# Recognizing a Mixed Surface on an ArsR Family Regulator

A surface that mixes charges, hydrophobic groups and exposed backbone poses a chemical problem: a binder must cover the nonpolar parts while replacing the water it strips from the polar ones. The ArsR family transcriptional regulator from Methanocalculus presents such a site, spread over helices and loops.

Target sequence: MESGVFGTLTPLQDEMVNLLVGVGMKRNVAKVLVFLSELSEASSREIERGTDLRQPEVSIAMRELKEQEWVTFRESKTENKGRPVKIYSIALGLAEITNILEQKKRQEAESQISMINRMRKCIES

Starting binder sequence: SKEVKAENREIFLLRFSIKDKLKELPEIDPDNEDYEELIKEAKEAVEARNEAADNGEATVKKLKKIKKMFKKVDKKAKKVLKEAKKKAA

Co-folded model of the target and the binder:
């Protein structure tokens, strides 16, 4: 109906998602990370709505982000009369994560260049 | 910043509050005369938010001004939806 008016991510957020995917991050993980990085906090349902992802997709992405320790959560019983609700927030900002990704890529490149140099030595002998 | 992120959260919640009302309104009043104006006003608020973010101008002061735009649309949508429910009852 009005999906174009109420799109989930801004054009800048979409660009950041595309760049993260380009360096190897899964798209759903990138969407959740970029969305959450601009907010003080969000519940799982708020993340689902903000990224237009289904509950299983958010759950999988969040598990990966928690494993990396890039997100954290707290439990809240306020305003809810059932089981506690998990409220997520960024534990590590996009700038720090970008630095981590760069270091990882540099190490991979250095390792591969080292292997190529060893190939050259094999040829010379 | 912490304050910018808090304002972004409030704007996000308002955006979806509006979206929910604008989804419901045509279901109970398909020819509601205020619907297109509400969509236009919501679009203007979203564009202001996106523009501020894209230009690096998303200061707390600017976001509070944008939040007021969203609050105004949400309040109007609430009023229109309430009147539509009365008419259908």
């Amino acid at each position: 109906m009005e999906s174009g008016v109420f799109g989930t991510l801004t054009p800048l957020q979409d660009e950041m998602v595309n760049l993260l995917v380009g360096v190897g991050m899964k798209r759903n993980v990138a969407k959740v990370l970029v969305f959450l990085s601009e907010l003080s906090e969000a519940s799982s349902r708020e993340i689902e709505r903000g990224t237009d992802l289904r509950q299983p997709e958010v759950s999988i992405a969040m598990r990966e982000l928690k494993e990396q320790e890039w997100v954290t959560f707290r439990e809240s019983k306020t305003e809810n009369k059932g089981r506690p609700v998990k409220i997520y927030s960024i534990a590590l900002g996009l700038a720090e994560i970008t630095n981590i990704l760069e270091q990882k890529k540099r190490q991979e490149a250095e390792s591969q260049i080292s292997m190529i140099n060893r190939m050259r030595k094999c040829i010379e002998s | 910043s912490k304050e910018v992120k808090a304002e972004n959260r409030e704007i996000f919640l308002l955006r979806f509050s509006i979206k929910d009302k604008l989804k419901e309104l045509p279901e109970i009043d398909p020819d509601n005369e205020d619907y297109e104006e509400l969509i236009k006003e919501a679009k203007e608020a979203v564009e202001a938010r996106n523009e501020a973010a894209d230009n690096g101008e998303a200061t707390v002061k600017k976001l509070k001004k944008i939040k007021k735009m969203f609050k105004k649309v949400d309040k109007k949508a609430k009023k229109v939806l309430k009147e539509a429910k009365k008419k259908a009852a």

The binder, an 89-residue helical miniprotein, meets the target through its first and second helices. All structures and binding outcomes here are computed, not measured. Each variant is made from, and compared with, the best design so far, called the template. Substitutions always refer to the binder.

## 1. Phe12Lys, Leu13Pro and Arg15Lys

Binder Phe12 rests on the target's Phe35, Glu46 and Gly50, and Leu13 on its Glu46. Arg15 touches target Phe6 and hydrogen-bonds to the backbone of Gly7 and Thr8. After these substitutions, the binder is predicted to bind far more loosely. No reliable pose emerges. Lost aromatic packing, a helix-breaking proline and the missing guanidinium could each contribute.

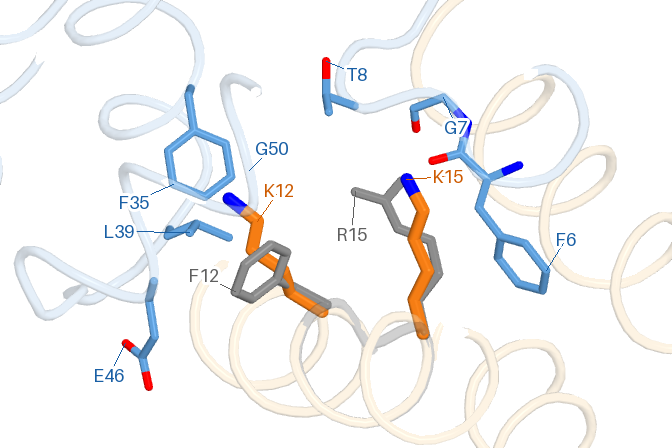
Arg15Lys and Phe12Lys, overlaid on the template's pose near target Gly7, Thr8 and Phe35, with old side chains gray, new ones orange and target residues blue. The close-ups each come from a single predicted structure, whose polar contacts are dashed; the discussion ignores those that don't recur across predictions.

## 2. Asn8Gly, Asp54Tyr and Glu83Lys

Binder Asn8 and Asp54 hydrogen-bond to the backbone of target Glu38 and Leu12, respectively; Glu83, on the third helix, has no lasting contact. The predicted effect is much weaker binding. The binder's placement becomes uncertain, perhaps because both hydrogen bonds are disturbed and glycine loosens the first helix.

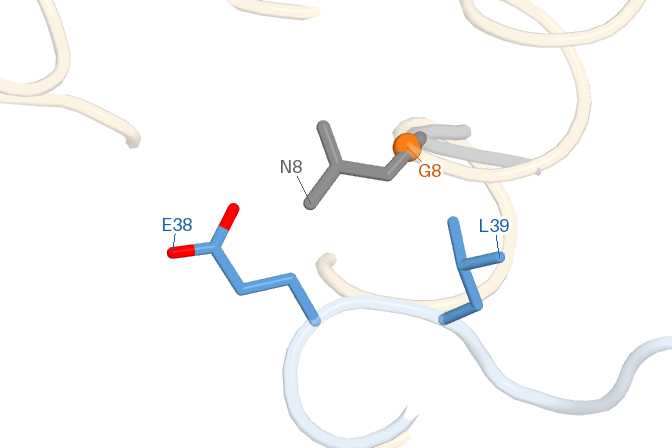
Asn8Gly beside target Glu38 and Leu39.

## 3. Phe12Tyr, Leu13Ile and Phe16Tyr

Binder Phe12 and Leu13 share the target's Glu46, while Phe16 lies against its Arg49. Relative to the template, these conservative substitutions seem to disfavor complex formation in the model. Without a dependable pose, the cause stays open, though burying added hydroxyls can be costly.

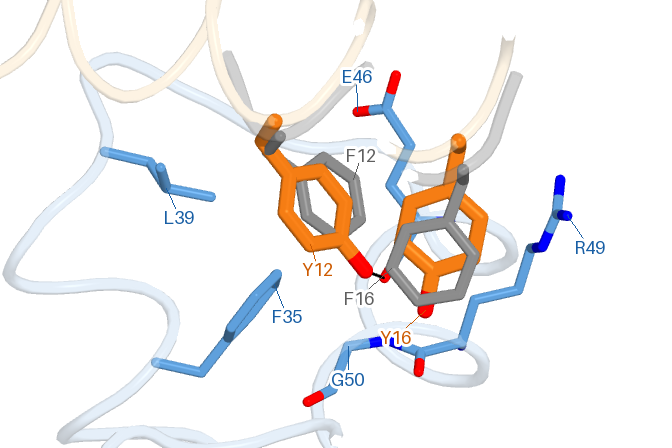
Phe12Tyr and Phe16Tyr near target Phe35, Glu46 and Arg49.

## 4. Phe16Met

Here only the binder's ring against target Arg49 is replaced. For binding, the substitution is predicted to be beneficial, and this variant becomes the template. Met16 keeps the contact, although binder Arg15 stops packing on target Phe6. A flexible thioether may follow the arginine's shape better, but the contacts alone do not explain the gain.

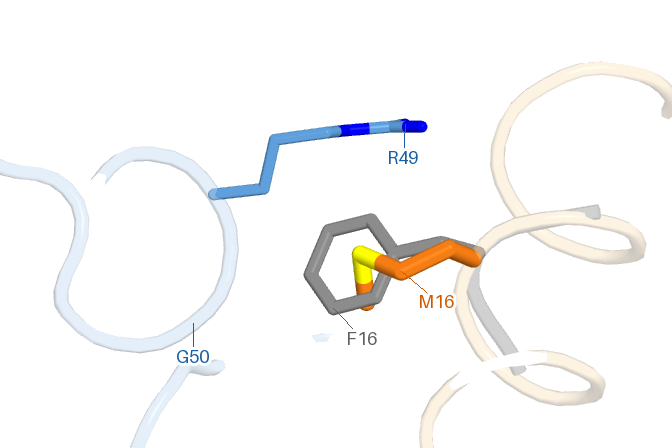
Phe16Met beside target Arg49 and Gly50.

## 5. Asp20Arg

Binder Asp20 forms a salt bridge with target Arg49. The computed verdict on reversing its charge is strongly unfavorable. Arg20 finds no stable partner on the target. Since nothing else is substituted, the loss belongs to this position, presumably because attraction gives way to repulsion.

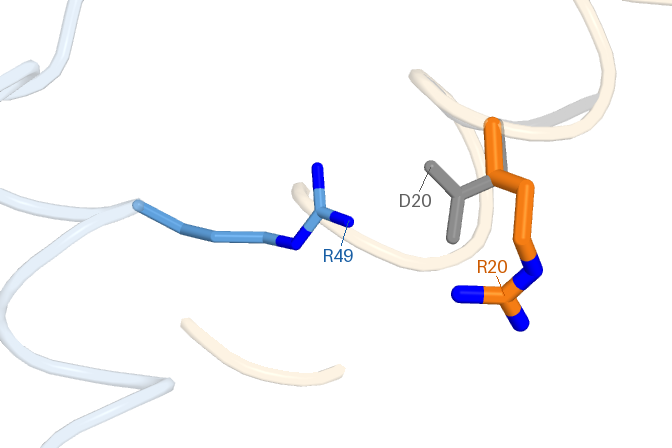
Asp20Arg beside target Arg49.

## 6. Asn8Gln, Phe12Gly and Ile18Met

Binder Asn8 bonds to the backbone of target Glu38, Phe12 covers the patch around target Phe35, and Ile18 touches target Phe6. The model estimates that these substitutions greatly diminish binding. It settles on no trustworthy arrangement. The cavity left by removing the ring is a plausible cause, though not an isolated one.

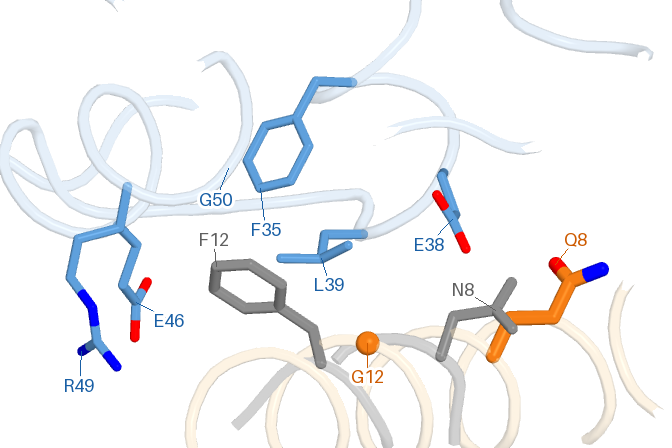
Phe12Gly and Asn8Gln near target Phe35, Glu38 and Glu46.

## 7. Met16Gln, Leu22Ala and Lys43Met

Binder Met16 contacts target Arg49, and Leu22 contacts target Phe6. Lys43, on the second helix, pairs with the target's Glu2 and leans on its Val5. After these substitutions, the binder is predicted to bind more loosely. Gln16 adds a hydrogen bond to target Arg49, and both Ala22 and binder Ile39 touch target Phe6, but Met43 disengages. The lost salt bridge and smaller hydrophobic side chain may outweigh the additions.

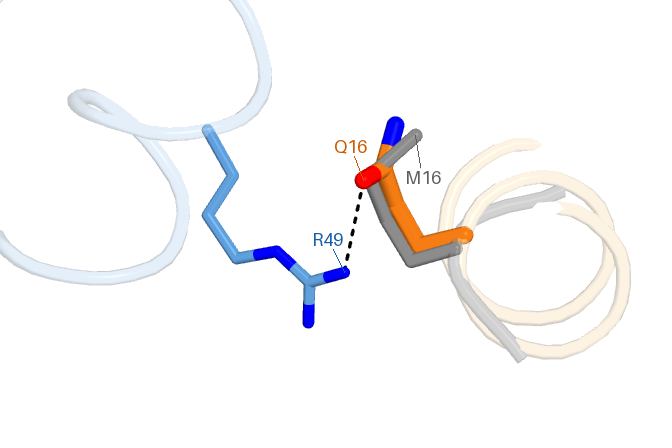
Met16Gln beside target Arg49.

## 8. Tyr35Ala

Binder Tyr35 only grazes target Met1. The expected effect of truncating it is that binding gets neither stronger nor weaker, so the template stands. Ala35 makes no persistent contact, suggesting that the ring contributes little to recognition.

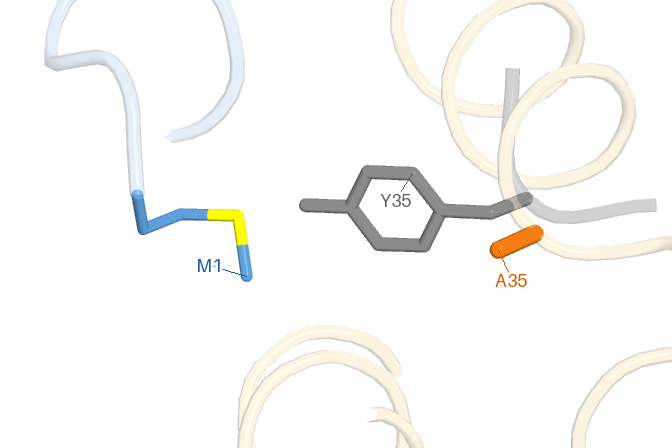
Tyr35Ala near target Met1.

## 9. Arg9Tyr, Pro26Glu and Asp54Ala

Binder Arg9 forms a salt bridge with the target's Glu46, and both packs against its Glu41 and bonds to that residue's backbone. Pro26 has no regular partner, and Asp54 now only brushes target Leu12. In the model, these substitutions seem to favor complex formation, and all are carried forward.

Tyr9 lies against both target glutamates and hydrogen-bonds to Glu46. Glu26 reaches the backbone of target Met1, while Ala54 stays clear. Either new hydrogen bond might help, as might relieving the first helix of a proline.

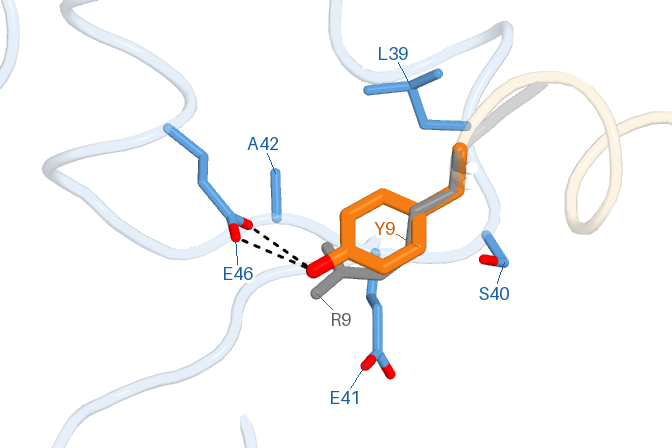
Arg9Tyr among target Leu39, Glu41 and Glu46.

## 10. Ala6Glu, Asn8His and Ile39Leu

Binder Ala6 skims target Ser40, Asn8 bonds to the backbone of target Glu38, and Ile39 lightly touches target Met1 and Glu2. For binding, the substitutions are predicted to be inconsequential, and none is kept. On the target, Glu6 hydrogen-bonds to Ser40, His8 rests on Glu38 and Leu39 meets Val5. These contacts may merely replace what is given up.

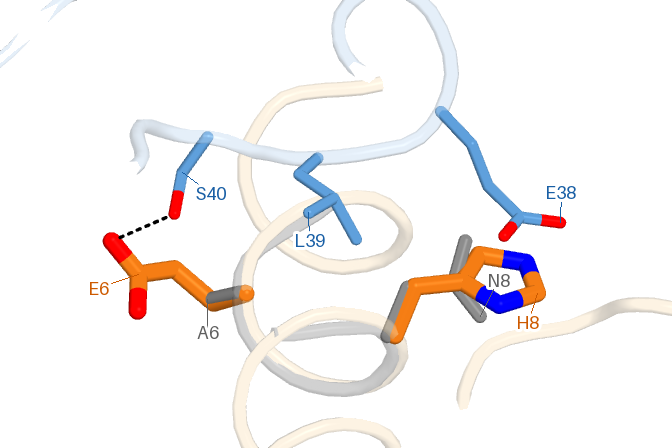
Asn8His and Ala6Glu near target Glu38 and Ser40.

## 11. Asn8Val, Tyr9Asn and Phe12Lys

These neighboring binder residues engage target Glu38, Glu41, Glu46 and the Phe35 patch. The computed verdict is strongly unfavorable. No convincing complex forms, and the removal of both aromatic rings probably outweighs any attraction between lysine and the target's acids.

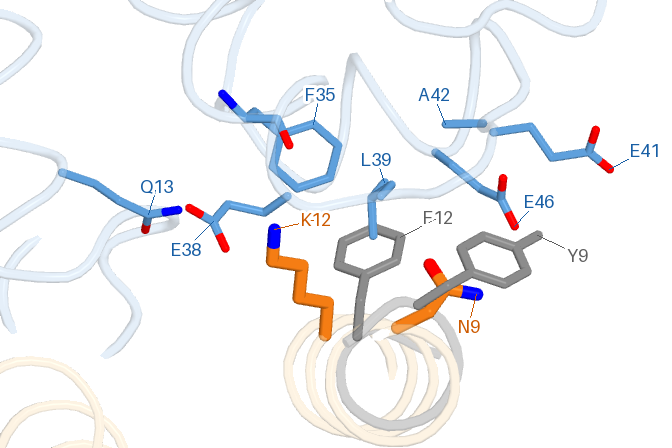
Phe12Lys and Tyr9Asn near target Phe35, Glu41 and Glu46.

## 12. Asn8His

This variant changes only the binder amide that bonds to the backbone of target Glu38. The model estimates essentially no change in binding, and the template is retained. His8 packs against that glutamate instead, apparently an even trade for the hydrogen bond.

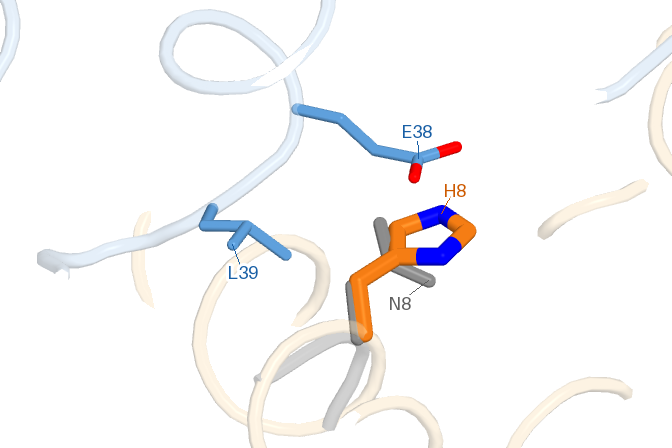
Asn8His beside target Glu38 and Leu39.

## 13. Asn8Lys

The same amide, with its bond to the target's Glu38 backbone, gives way to a cation. After this substitution, the binder is expected to bind more loosely. Yet Lys8 both packs on that glutamate and forms a salt bridge with it. The ion pair may not repay the cost of desolvating and ordering a long side chain.

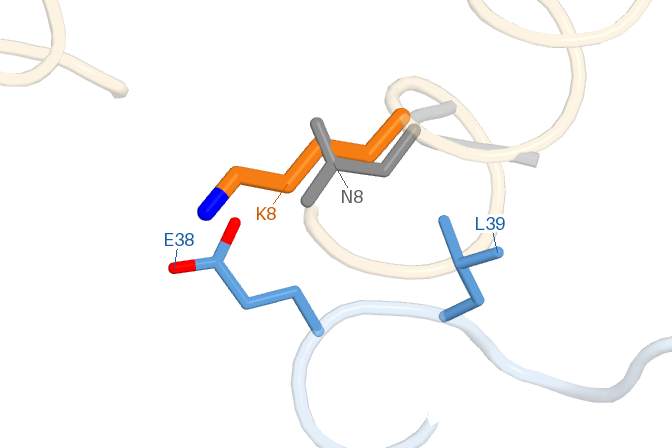
Asn8Lys beside target Glu38 and Leu39.

## 14. Asn8Tyr, Tyr9Phe and Phe12His

Binder Asn8 and Tyr9 hydrogen-bond to target Glu38 and Glu46, respectively, and Phe12 covers target Phe35. The predicted effect is far weaker binding. Although all three new residues are aromatic, the pose is unresolved. The missing hydroxyl at position 9, added bulk at 8 and greater polarity at 12 are all possible causes.

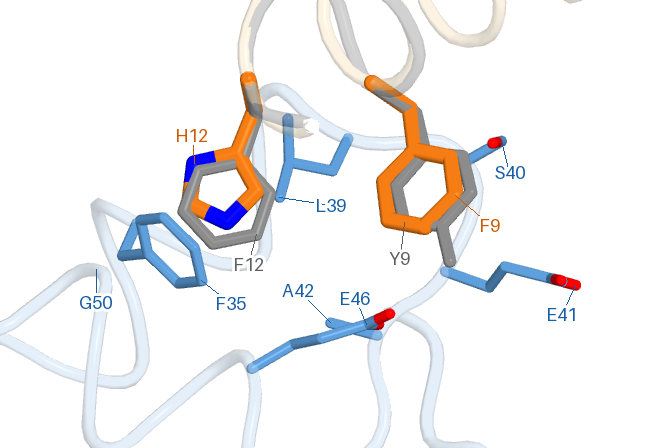
Tyr9Phe and Phe12His, overlaid on the template's pose near target Phe35, Glu41 and Glu46.

## 15. Ala6Glu, Asn8His and Ala54Asp

Binder Ala6 sits at the fringe of target Ser40, Asn8 bonds to the backbone of target Glu38, and Ala54 makes no sustained contact. The modelled substitutions seem to favor complex formation, giving a new template.

Glu6 remains marginal, while His8 packs on and hydrogen-bonds to target Glu38. The restored Asp54 nestles against target Thr10 and Leu12, bonding to the threonine and to the leucine's backbone. Binder Arg49 also gains a bond to the backbone of target Thr8. Because the other two substitutions appear in the neutral variant 10, Asp54 is a plausible contributor, but it is not tested alone.

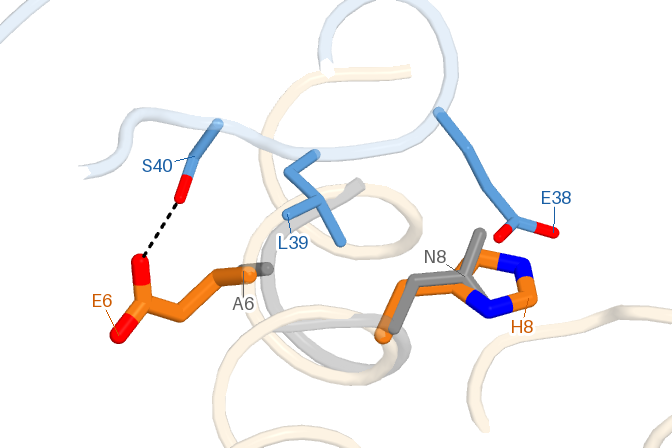
Asn8His and Ala6Glu near target Glu38, Leu39 and Ser40.

## 16. Tyr9Asp, Arg15Trp and Lys43Val

On the target, Tyr9 contacts Leu39, Glu41 and Glu46, Arg15 bonds to the backbone of Gly7 and Thr8, and Lys43 holds Glu2 and Val5. For binding, these substitutions are predicted to be very harmful. No credible pose results. Aspartate would face two target acids, and neither tryptophan nor valine is likely to reproduce the displaced polar interactions.

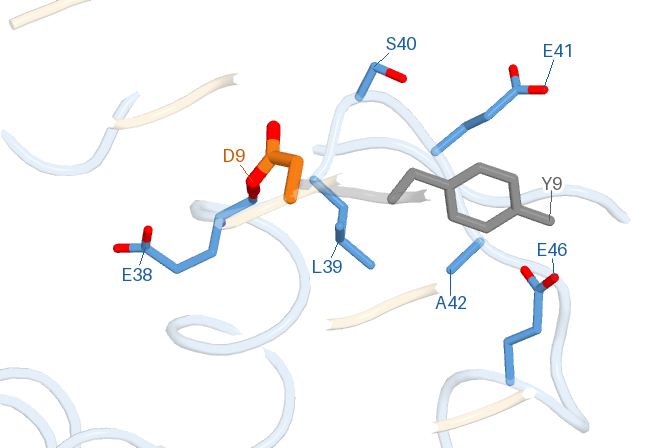
Tyr9Asp near target Glu38, Glu41 and Glu46.

## What the predictions favor

The best design is variant 15, with a confidently modelled interface and far better predicted binding than the start. It carries Ala6Glu, Asn8His, Arg9Tyr, Phe16Met and Pro26Glu.

Final binder sequence: SKEVKEEHYEIFLLRMSIKDKLKELEEIDPDNEDYEELIKEAKEAVEARNEAADNGEATVKKLKKIKKMFKKVDKKAKKVLKEAKKKAA

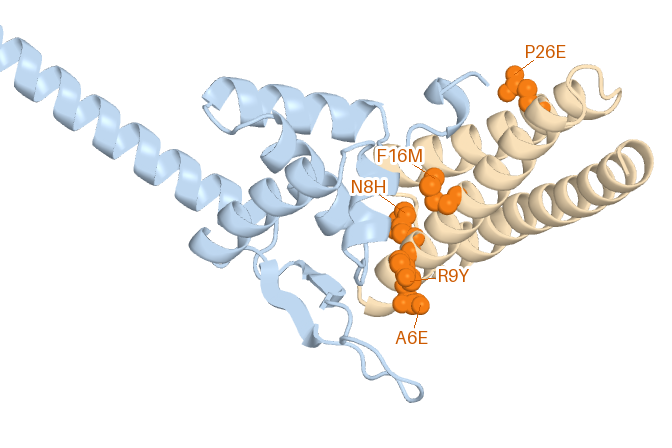
The final complex, with the target pale blue, the binder pale orange and side chains that differ from the start as orange spheres.

The predictions favor a first helix with Phe12 over the target's Phe35 patch, Tyr9 offering a ring and hydroxyl to target Glu46, and Met16 and Asp20 together engaging target Arg49. Binder position 8 accepts asparagine or histidine. Binder Ile18, Lys19, Leu22 and Ala42 supply nonpolar surface around target Phe6.

Polar groups complete the modelled fit: Lys43 pairs with target Glu2, while Lys5, Arg15, Glu26, Arg49 and Asp54 of the binder all bond to target backbone.

The clearest things to avoid are arginine at binder position 20 and lysine at position 8. Replacing Phe12 also accompanies weaker predicted binding in every instance, though always alongside other substitutions.